# Side-chain replacements in a minibinder for the Doc toxin

A leucine near the end of a target helix sat at the heart of the site, with two helices of the starting binder closing around it. The target was the Death on curing protein (Doc toxin) from Xanthomonadales, and the binder had 83 residues. All structures and binding effects here were computed, not measured, and may be mistaken.

Target sequence: MKIRYTRSAQQDLRDLLHYGLAHWPGTAVAFVTQLRARLESTLTQHPRAGRKGREKGTREFVLAGTRHIVVYLPPSESNPDVIVVRVLHGAQQWPEQTEEA

Starting binder: MSEFEEAARDFDRALSLIIEVFTEPPEDEEERERRRERIDEIVEILEALLERVRSAKGGSRRERRTLARKIAATISQLRFRRQ

Predicted starting complex, target first:
């Protein structure tokens, strides 16, 4: 099982990199590559993580510890690979722990 | 389109190339070597772009400094992750 990315998912990661360079330029590349590694680890261990997505055949999960939503096509009989379709910015990208209930 | 605006667009394109490299994992040593060569090529593009930003017409001094900082930070991180 390999994890592949659509052009749309690559564009989402590029946009995240651009955003990170504006806010934390010294760590932005590390942040994006670590996010990629974590979503790949999640999908490798749990190739049907999350819930059914909005698009037919997709699934979605929130990457643990972040507000990013990963949209992907799970493996099937015709295609054993996982295809990441989108990596969406969540509703909030601010530090999440300042508002603990 | 000003020289600064062109440099900013070229930086955005370089970011796309970086993402392509990091989302296309190598499967053997030949592909790992090709990946390192691609990273080196991107660094060369960014180094040339950094010089262009220093002399670019358009954009404020602050804008040029900010873009240069982003480019330099990107170069540094790519060299670290070349392996």
């Amino acid at each position: 099982m390999k994890i592949r990315y659509t052009r749309s998912a690559q564009q989402d990661l590029r946009d995240l990199l651009h955003y990170g360079l504006a806010h934390w330029p010294g760590t932005a590349v590390a942040f994006v590559t670590q996010l990629r590694a974590r979503l790949e680890s999640t999908l490798t261990q749990h190739p049907r993580a999350g819930r059914k997505g909005r698009e037919k055949g997709t699934r979605e999960f929130v990457l643990a510890g972040t507000r990013h939503i990963v949209v992907y096509l799970p493996p099937s009989e015709s295609n054993p690979d996982v295809i990441v379709v989108r990596v969406l910015h969540g509703a909030q990208q601010w530090p999440e722990q300042t508002e603990e209930a | 389109m000003s020289e600064f605006e062109e440099a900013a667009r070229d930086f955005d394109r370089a970011l796309s190339l970086i993402i392509e490299v990091f989302t296309e994992p190598p499967e053997d040593e030949e592909e790992r070597e090709r990946r390192r060569e691609r990273i080196d090529e991107i660094v060369e593009i960014l180094e040339a772009l950094l010089e262009r930003v220093r002399s670019a017409k358009g954009g404020s001094r602050r804008e040029r400094r900010t873009l240069a900082r982003k480019i330099a930070a990107t170069i540094s991180q790519l060299r670290f992750r070349r392996q």

Each mutant was compared with the parent, the best design up to that point.

## 1. Position 27

Glutamine in place of binder Glu27 was predicted to weaken binding greatly. The loop glutamate had formed a salt bridge with target Lys2, whereas the neutral amide found no lasting partner. Binder Ile19 and Thr23 also lost target Gln10, so the cost may have extended beyond the charge pair.

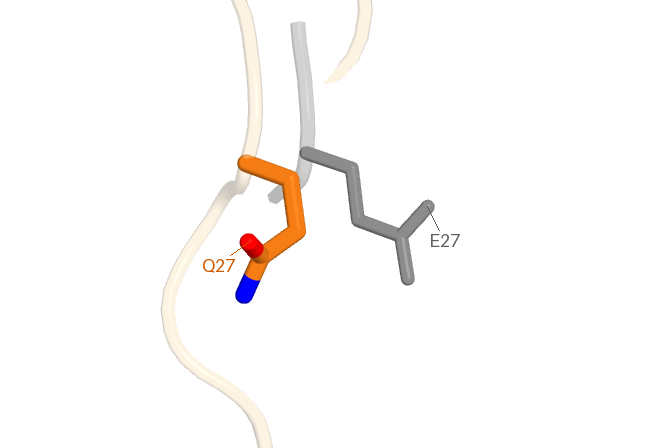
Glutamine (orange) in place of Glu27 (gray), with the old binder overlaid on the new pose and no target residue (blue in close-ups) near enough to draw. The close-ups each come from a single predicted structure, whose polar contacts are dashed; some don't hold up in repeat predictions, and the text doesn't count them.

## 2. Positions 16, 20, 24 and 77

With asparagine in place of binder Ser16, leucine in place of Glu20, proline in place of Glu24 and phenylalanine in place of Gln77, the mutant ranked far lower. It could not be placed reliably. Gln77, on helix 3, had hydrogen-bonded to the target backbone at Pro25, Val29 and Ala30. Phenylalanine cannot do that, though no replacement could be singled out.

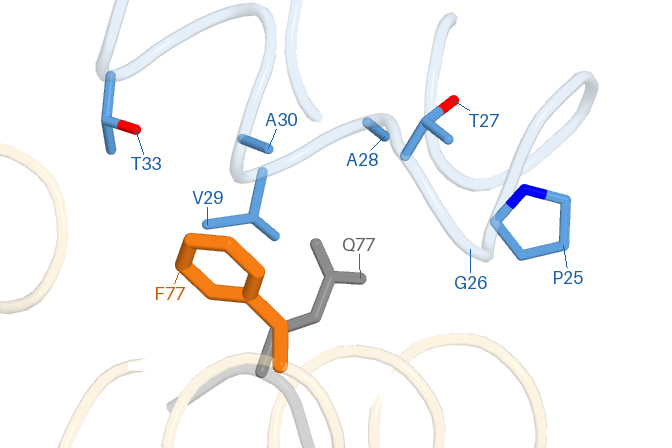
Phenylalanine in place of Gln77, beside target Pro25 through Ala30 and Thr33.

## 3. Positions 12, 19, 70 and 77

Glutamate in place of binder Asp12, tyrosine in place of Ile19, methionine in place of Lys70 and glutamate in place of Gln77 made a much poorer predicted binder. Its pose was uncertain. Ile19, on helix 1, had nestled among target Gln10, Leu13, Arg14 and Leu17, where a ring might not fit. Glu77 also lacked glutamine's hydrogen-bond donor.

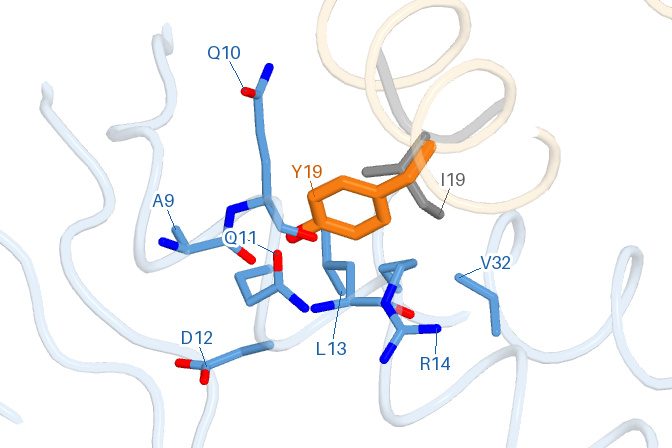
Tyrosine in place of Ile19, overlaid on the parent's pose near target Gln10, Leu13 and Arg14.

## 4. Position 15

Phenylalanine in place of binder Leu15 was predicted to be very harmful. The helix 1 leucine had fitted between target Arg14, Leu17, His18 and Leu21. No dependable pose emerged with the ring, suggesting that this hollow was selective for shape as well as hydrophobicity.

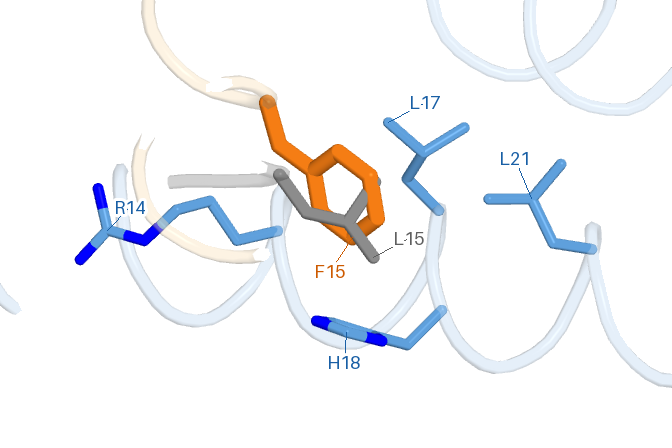
Phenylalanine in place of Leu15, with target Arg14, Leu17, His18 and Leu21.

## 5. Position 23

Valine in place of binder Thr23 ranked far below the parent. At the end of helix 1, threonine had touched target Tyr5 and hydrogen-bonded to Gln10. Valine, similar in size but without the hydroxyl, lay against target Arg36 instead. Binder Ile19 shifted from target Gln10 toward Val32 and Arg36, and binder Phe22 lost its backbone hydrogen bond to Arg36.

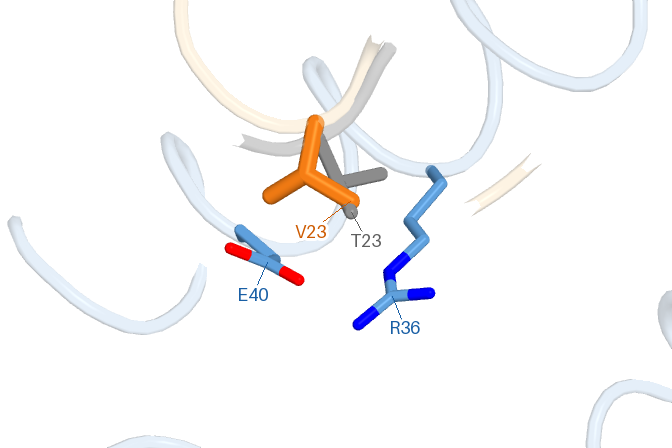
Valine in place of Thr23 near target Arg36 and Glu40, with the old binder overlaid on the new pose.

## 6. Position 11

Tyrosine in place of binder Phe11 was predicted to weaken binding sharply. The helix 1 phenylalanine had covered target Leu21. The added hydroxyl may have been hard to accommodate at this nonpolar contact, but the mutant's placement was too uncertain to tell.

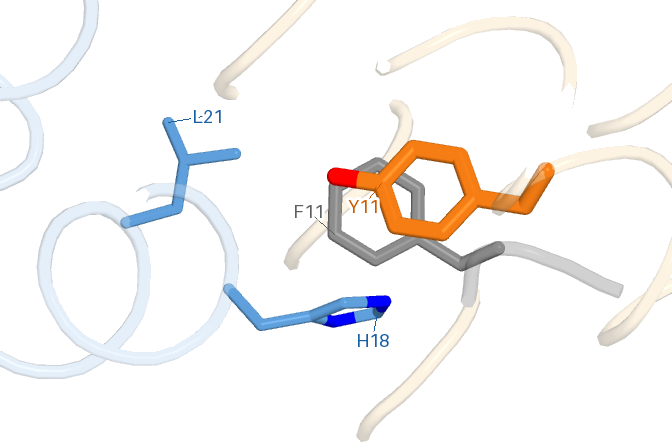
Tyrosine in place of Phe11, with target His18 and Leu21.

## 7. Position 70

Glutamate in place of binder Lys70 gave a far poorer predicted binder. From helix 3, lysine had leaned against target Leu21 and Ala22. Glutamate traded those contacts for a hydrogen bond to target His18, and helix 1 rearranged, with binder Glu20 pairing with target Arg36 and binder Thr23 leaving target Tyr5. A short, charged side chain probably covered the nonpolar patch badly.

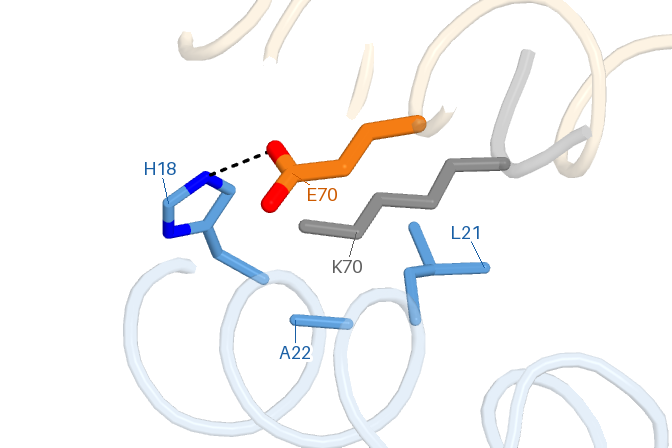
Glutamate in place of Lys70, with target His18, Leu21 and Ala22.

## 8. Positions 11, 12, 15 and 22

Serine in place of binder Phe11, glutamate in place of Asp12, alanine in place of Leu15 and serine in place of Phe22 ranked much lower together. No trustworthy complex was obtained. Helix 1 had shed much of the nonpolar bulk that met target Leu17, Leu21 and Thr33, a plausible cause.

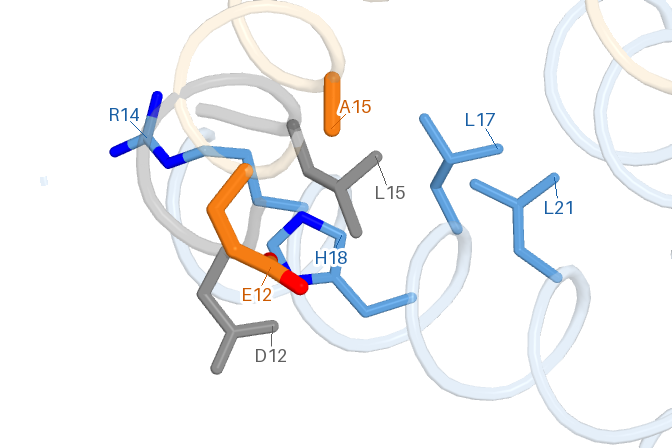
Alanine in place of Leu15 and glutamate in place of Asp12, with target Arg14, Leu17, His18 and Leu21.

## 9. Position 12

Tyrosine in place of binder Asp12 was predicted to do considerable harm. The helix 1 aspartate had made a salt bridge with target Arg14 and a hydrogen bond with His18. Tyrosine rested against both and hydrogen-bonded to target Asp15, which apparently did not make up for the missing charge. Binder Thr23 also lost target Tyr5 and Gln10.

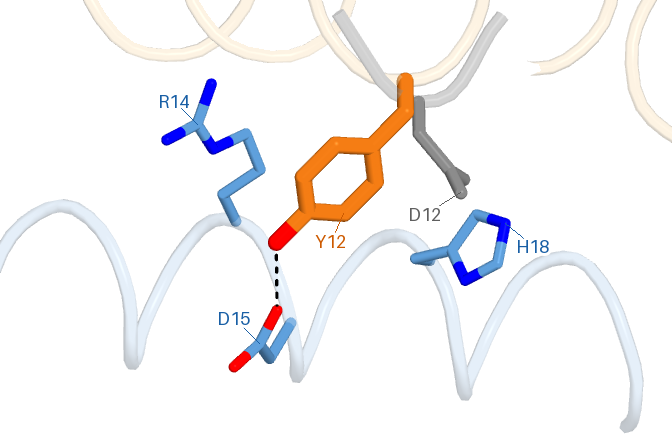
Tyrosine in place of Asp12, with target Arg14, Asp15 and His18.

## 10. Positions 22, 24, 27 and 81

Lysine in place of binder Phe22, methionine in place of Glu24, glutamine in place of Glu27 and glutamate in place of Arg81 were predicted to weaken binding severely. Lys22 still reached target Thr33 but lacked the backbone bond to Arg36. Glu81 only grazed target Ala30, giving up arginine's hydrogen bond to Thr33. The salt bridges to target Lys2 and Arg14 disappeared, and Gln27 had already been costly alone.

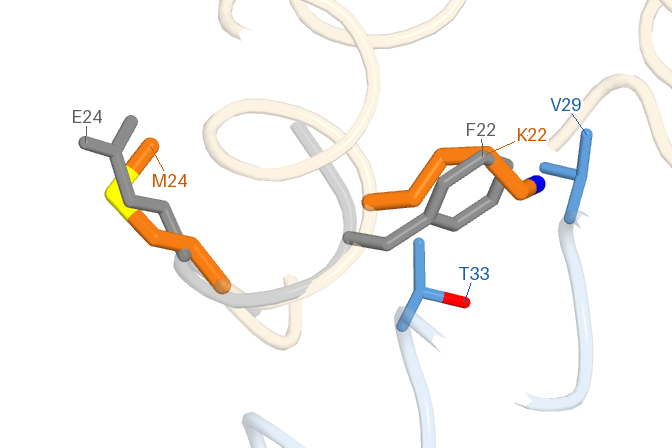
Lysine in place of Phe22 and methionine in place of Glu24, with target Val29 and Thr33 and the old binder overlaid on the new pose.

## 11. Positions 9, 12, 16 and 23

The mutant with glutamate in place of binder Arg9, glutamate in place of Asp12, alanine in place of Ser16 and valine in place of Thr23 ranked far lower. Glu12 kept the charge but not the bridge to target Arg14, and Ala16 scarcely reached that arginine. Val23 again settled against target Arg36, as it had in mutant 5.

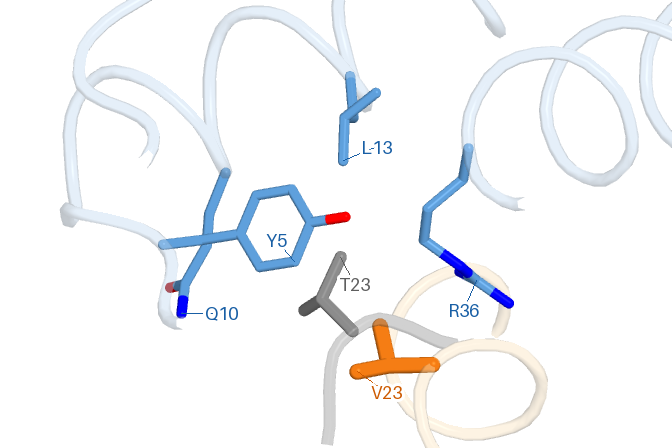
Valine in place of Thr23, with target Tyr5, Gln10, Leu13 and Arg36.

## 12. Positions 19, 23, 70 and 74

Histidine in place of binder Ile19, alanine in place of Thr23, methionine in place of Lys70 and valine in place of Thr74 yielded a much poorer predicted binder. Its position on the target was unresolved. A polar ring may have suited target Leu13 and Leu17 poorly, and alanine could not supply threonine's hydrogen bond to target Gln10.

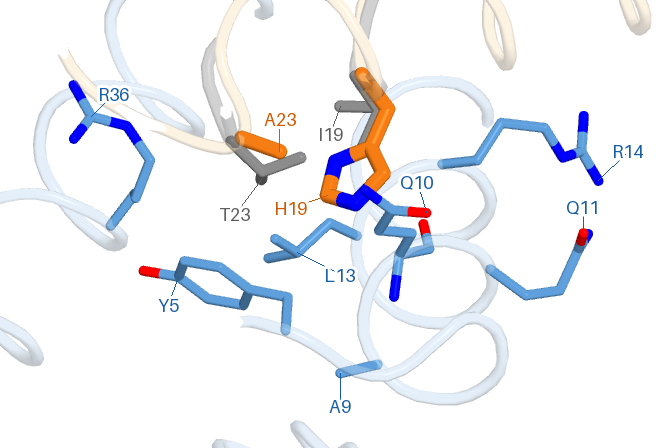
Histidine in place of Ile19 and alanine in place of Thr23, overlaid on the parent's pose near target Tyr5, Gln10, Leu13 and Arg14.

## 13. Position 70

Methionine in place of binder Lys70 was predicted to strengthen binding. It retained lysine's contacts with target Leu21 and Ala22 and added His18. A long, uncharged chain probably covered this patch better than either lysine or glutamate. Its benefit had evidently been outweighed by the other replacements in mutants 3 and 12. This mutant became the parent.

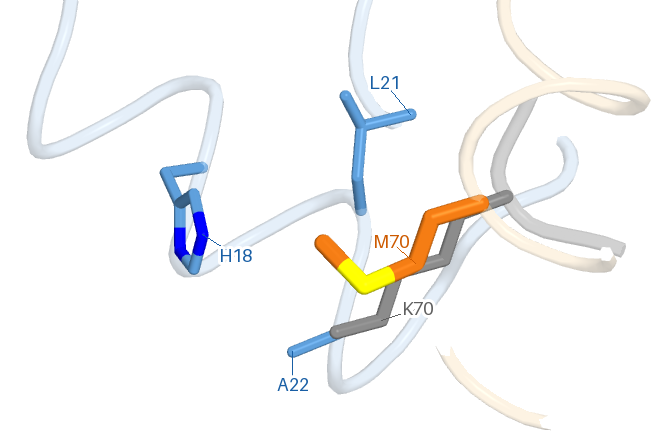
Methionine in place of Lys70, with target His18, Leu21 and Ala22.

## 14. Positions 15, 19, 22 and 27

Isoleucine in place of binder Leu15, proline in place of Ile19, leucine in place of Phe22 and arginine in place of Glu27 ranked far below the new parent. No reliable pose was found. Proline could have distorted helix 1, and arginine would be expected to repel target Lys2, but the individual effects were inseparable.

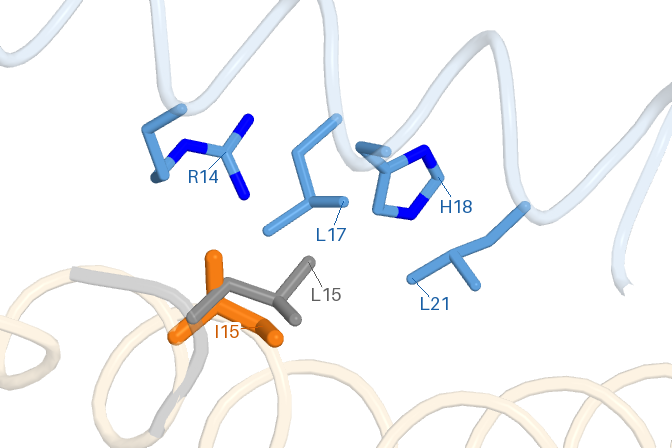
Isoleucine in place of Leu15, overlaid on the parent's pose with target Arg14, Leu17, His18 and Leu21.

## 15. Positions 18, 22, 23 and 60

Valine in place of binder Ile18, leucine in place of Phe22, isoleucine in place of Thr23 and threonine in place of Ser60 produced a better predicted binder. Val18 met target Leu17, which isoleucine had only brushed. Leu22 gave up target Thr33 but kept Val29 and the backbone bond to Arg36. Ile23 lost the hydrogen bond to target Gln10 yet spanned Tyr5, Gln10 and Arg36, perhaps because it reaches farther than valine. Loop residue Thr60 made no lasting target contact. Credit could not be divided, and all four replacements passed into the next parent.

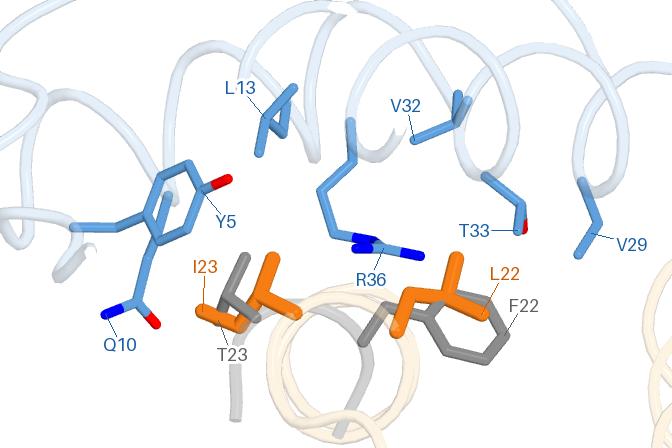
Isoleucine in place of Thr23 and leucine in place of Phe22, with target Tyr5, Gln10, Val29, Thr33 and Arg36.

## 16. Position 74

Leucine in place of binder Thr74 was predicted to be harmless, ranking about level with the parent. From helix 3 it pressed against target Leu21, which threonine had hardly reached, but binder Phe11 and Leu15 lost that same partner. The gain and losses may have cancelled, and Thr74 was retained.

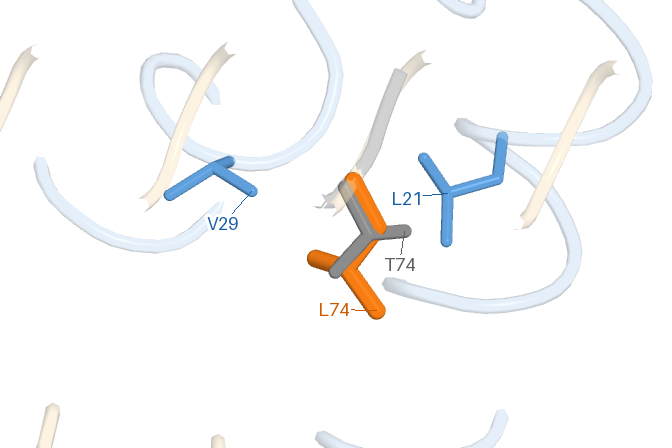
Leucine in place of Thr74, with target Leu21 and Val29.

## 17. Position 23

Asparagine in place of binder Ile23 ranked far lower. It hydrogen-bonded to target Arg36 but abandoned Tyr5 and Gln10. Binder Val18, Ile19 and Leu22 also lost target Leu17, Gln10 and Val29, respectively. Like valine earlier, it seemed unable to hold this end of helix 1 against Tyr5 and Gln10.

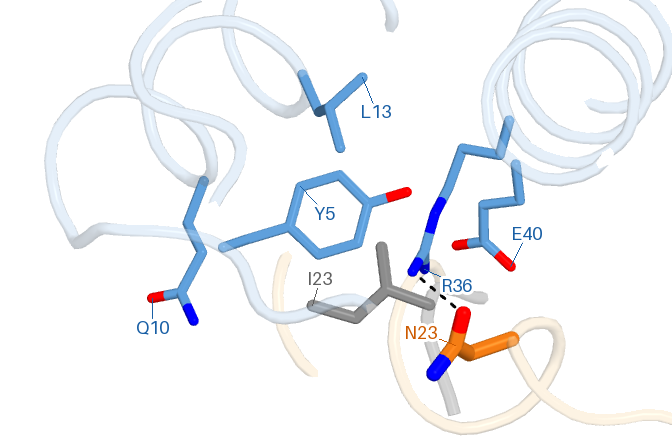
Asparagine in place of Ile23, with target Tyr5, Gln10, Leu13, Arg36 and Glu40.

## The resulting design

Mutant 15 was the best overall, a far better predicted binder than the start, with a confidently modelled interface. It carried Val18, Leu22, Ile23, Thr60 and Met70.

Final binder: MSEFEEAARDFDRALSLVIEVLIEPPEDEEERERRRERIDEIVEILEALLERVRSAKGGTRRERRTLARMIAATISQLRFRRQ

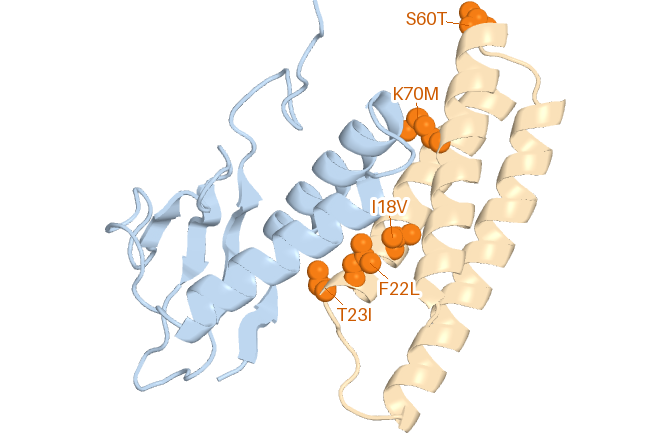
The final complex, with the target pale blue, the binder pale orange and side chains differing from the start as orange spheres.

## What the predictions favored

The predictions favored a nonpolar stripe on binder helix 1: Phe11 on target Leu21, and Leu15, Val18 and Ile19 around target Leu17. Leu22 met target Val29, while Ile23 bridged target Tyr5, Gln10 and Arg36. Beside the stripe, binder Asp12 and Ser16 offered a short acid and a small polar group to target Arg14.

On helix 3, the preference was for long, uncharged Met70 over target His18, Leu21 and Ala22. Binder Ala73 sat against target Pro25, Gln77 bonded to the target backbone at Pro25 and Val29, and Arg81 rested on target Thr33, though these three were never varied alone.

The predictions argued against tyrosine at binder positions 11 or 12, phenylalanine at 15, valine or asparagine at 23, and glutamate at 70. Neutralizing binder Glu27 was also costly, although its salt bridge was not part of the final interface. New hydrogen bonds at positions 12, 23 and 70 did not compensate for the contacts they displaced.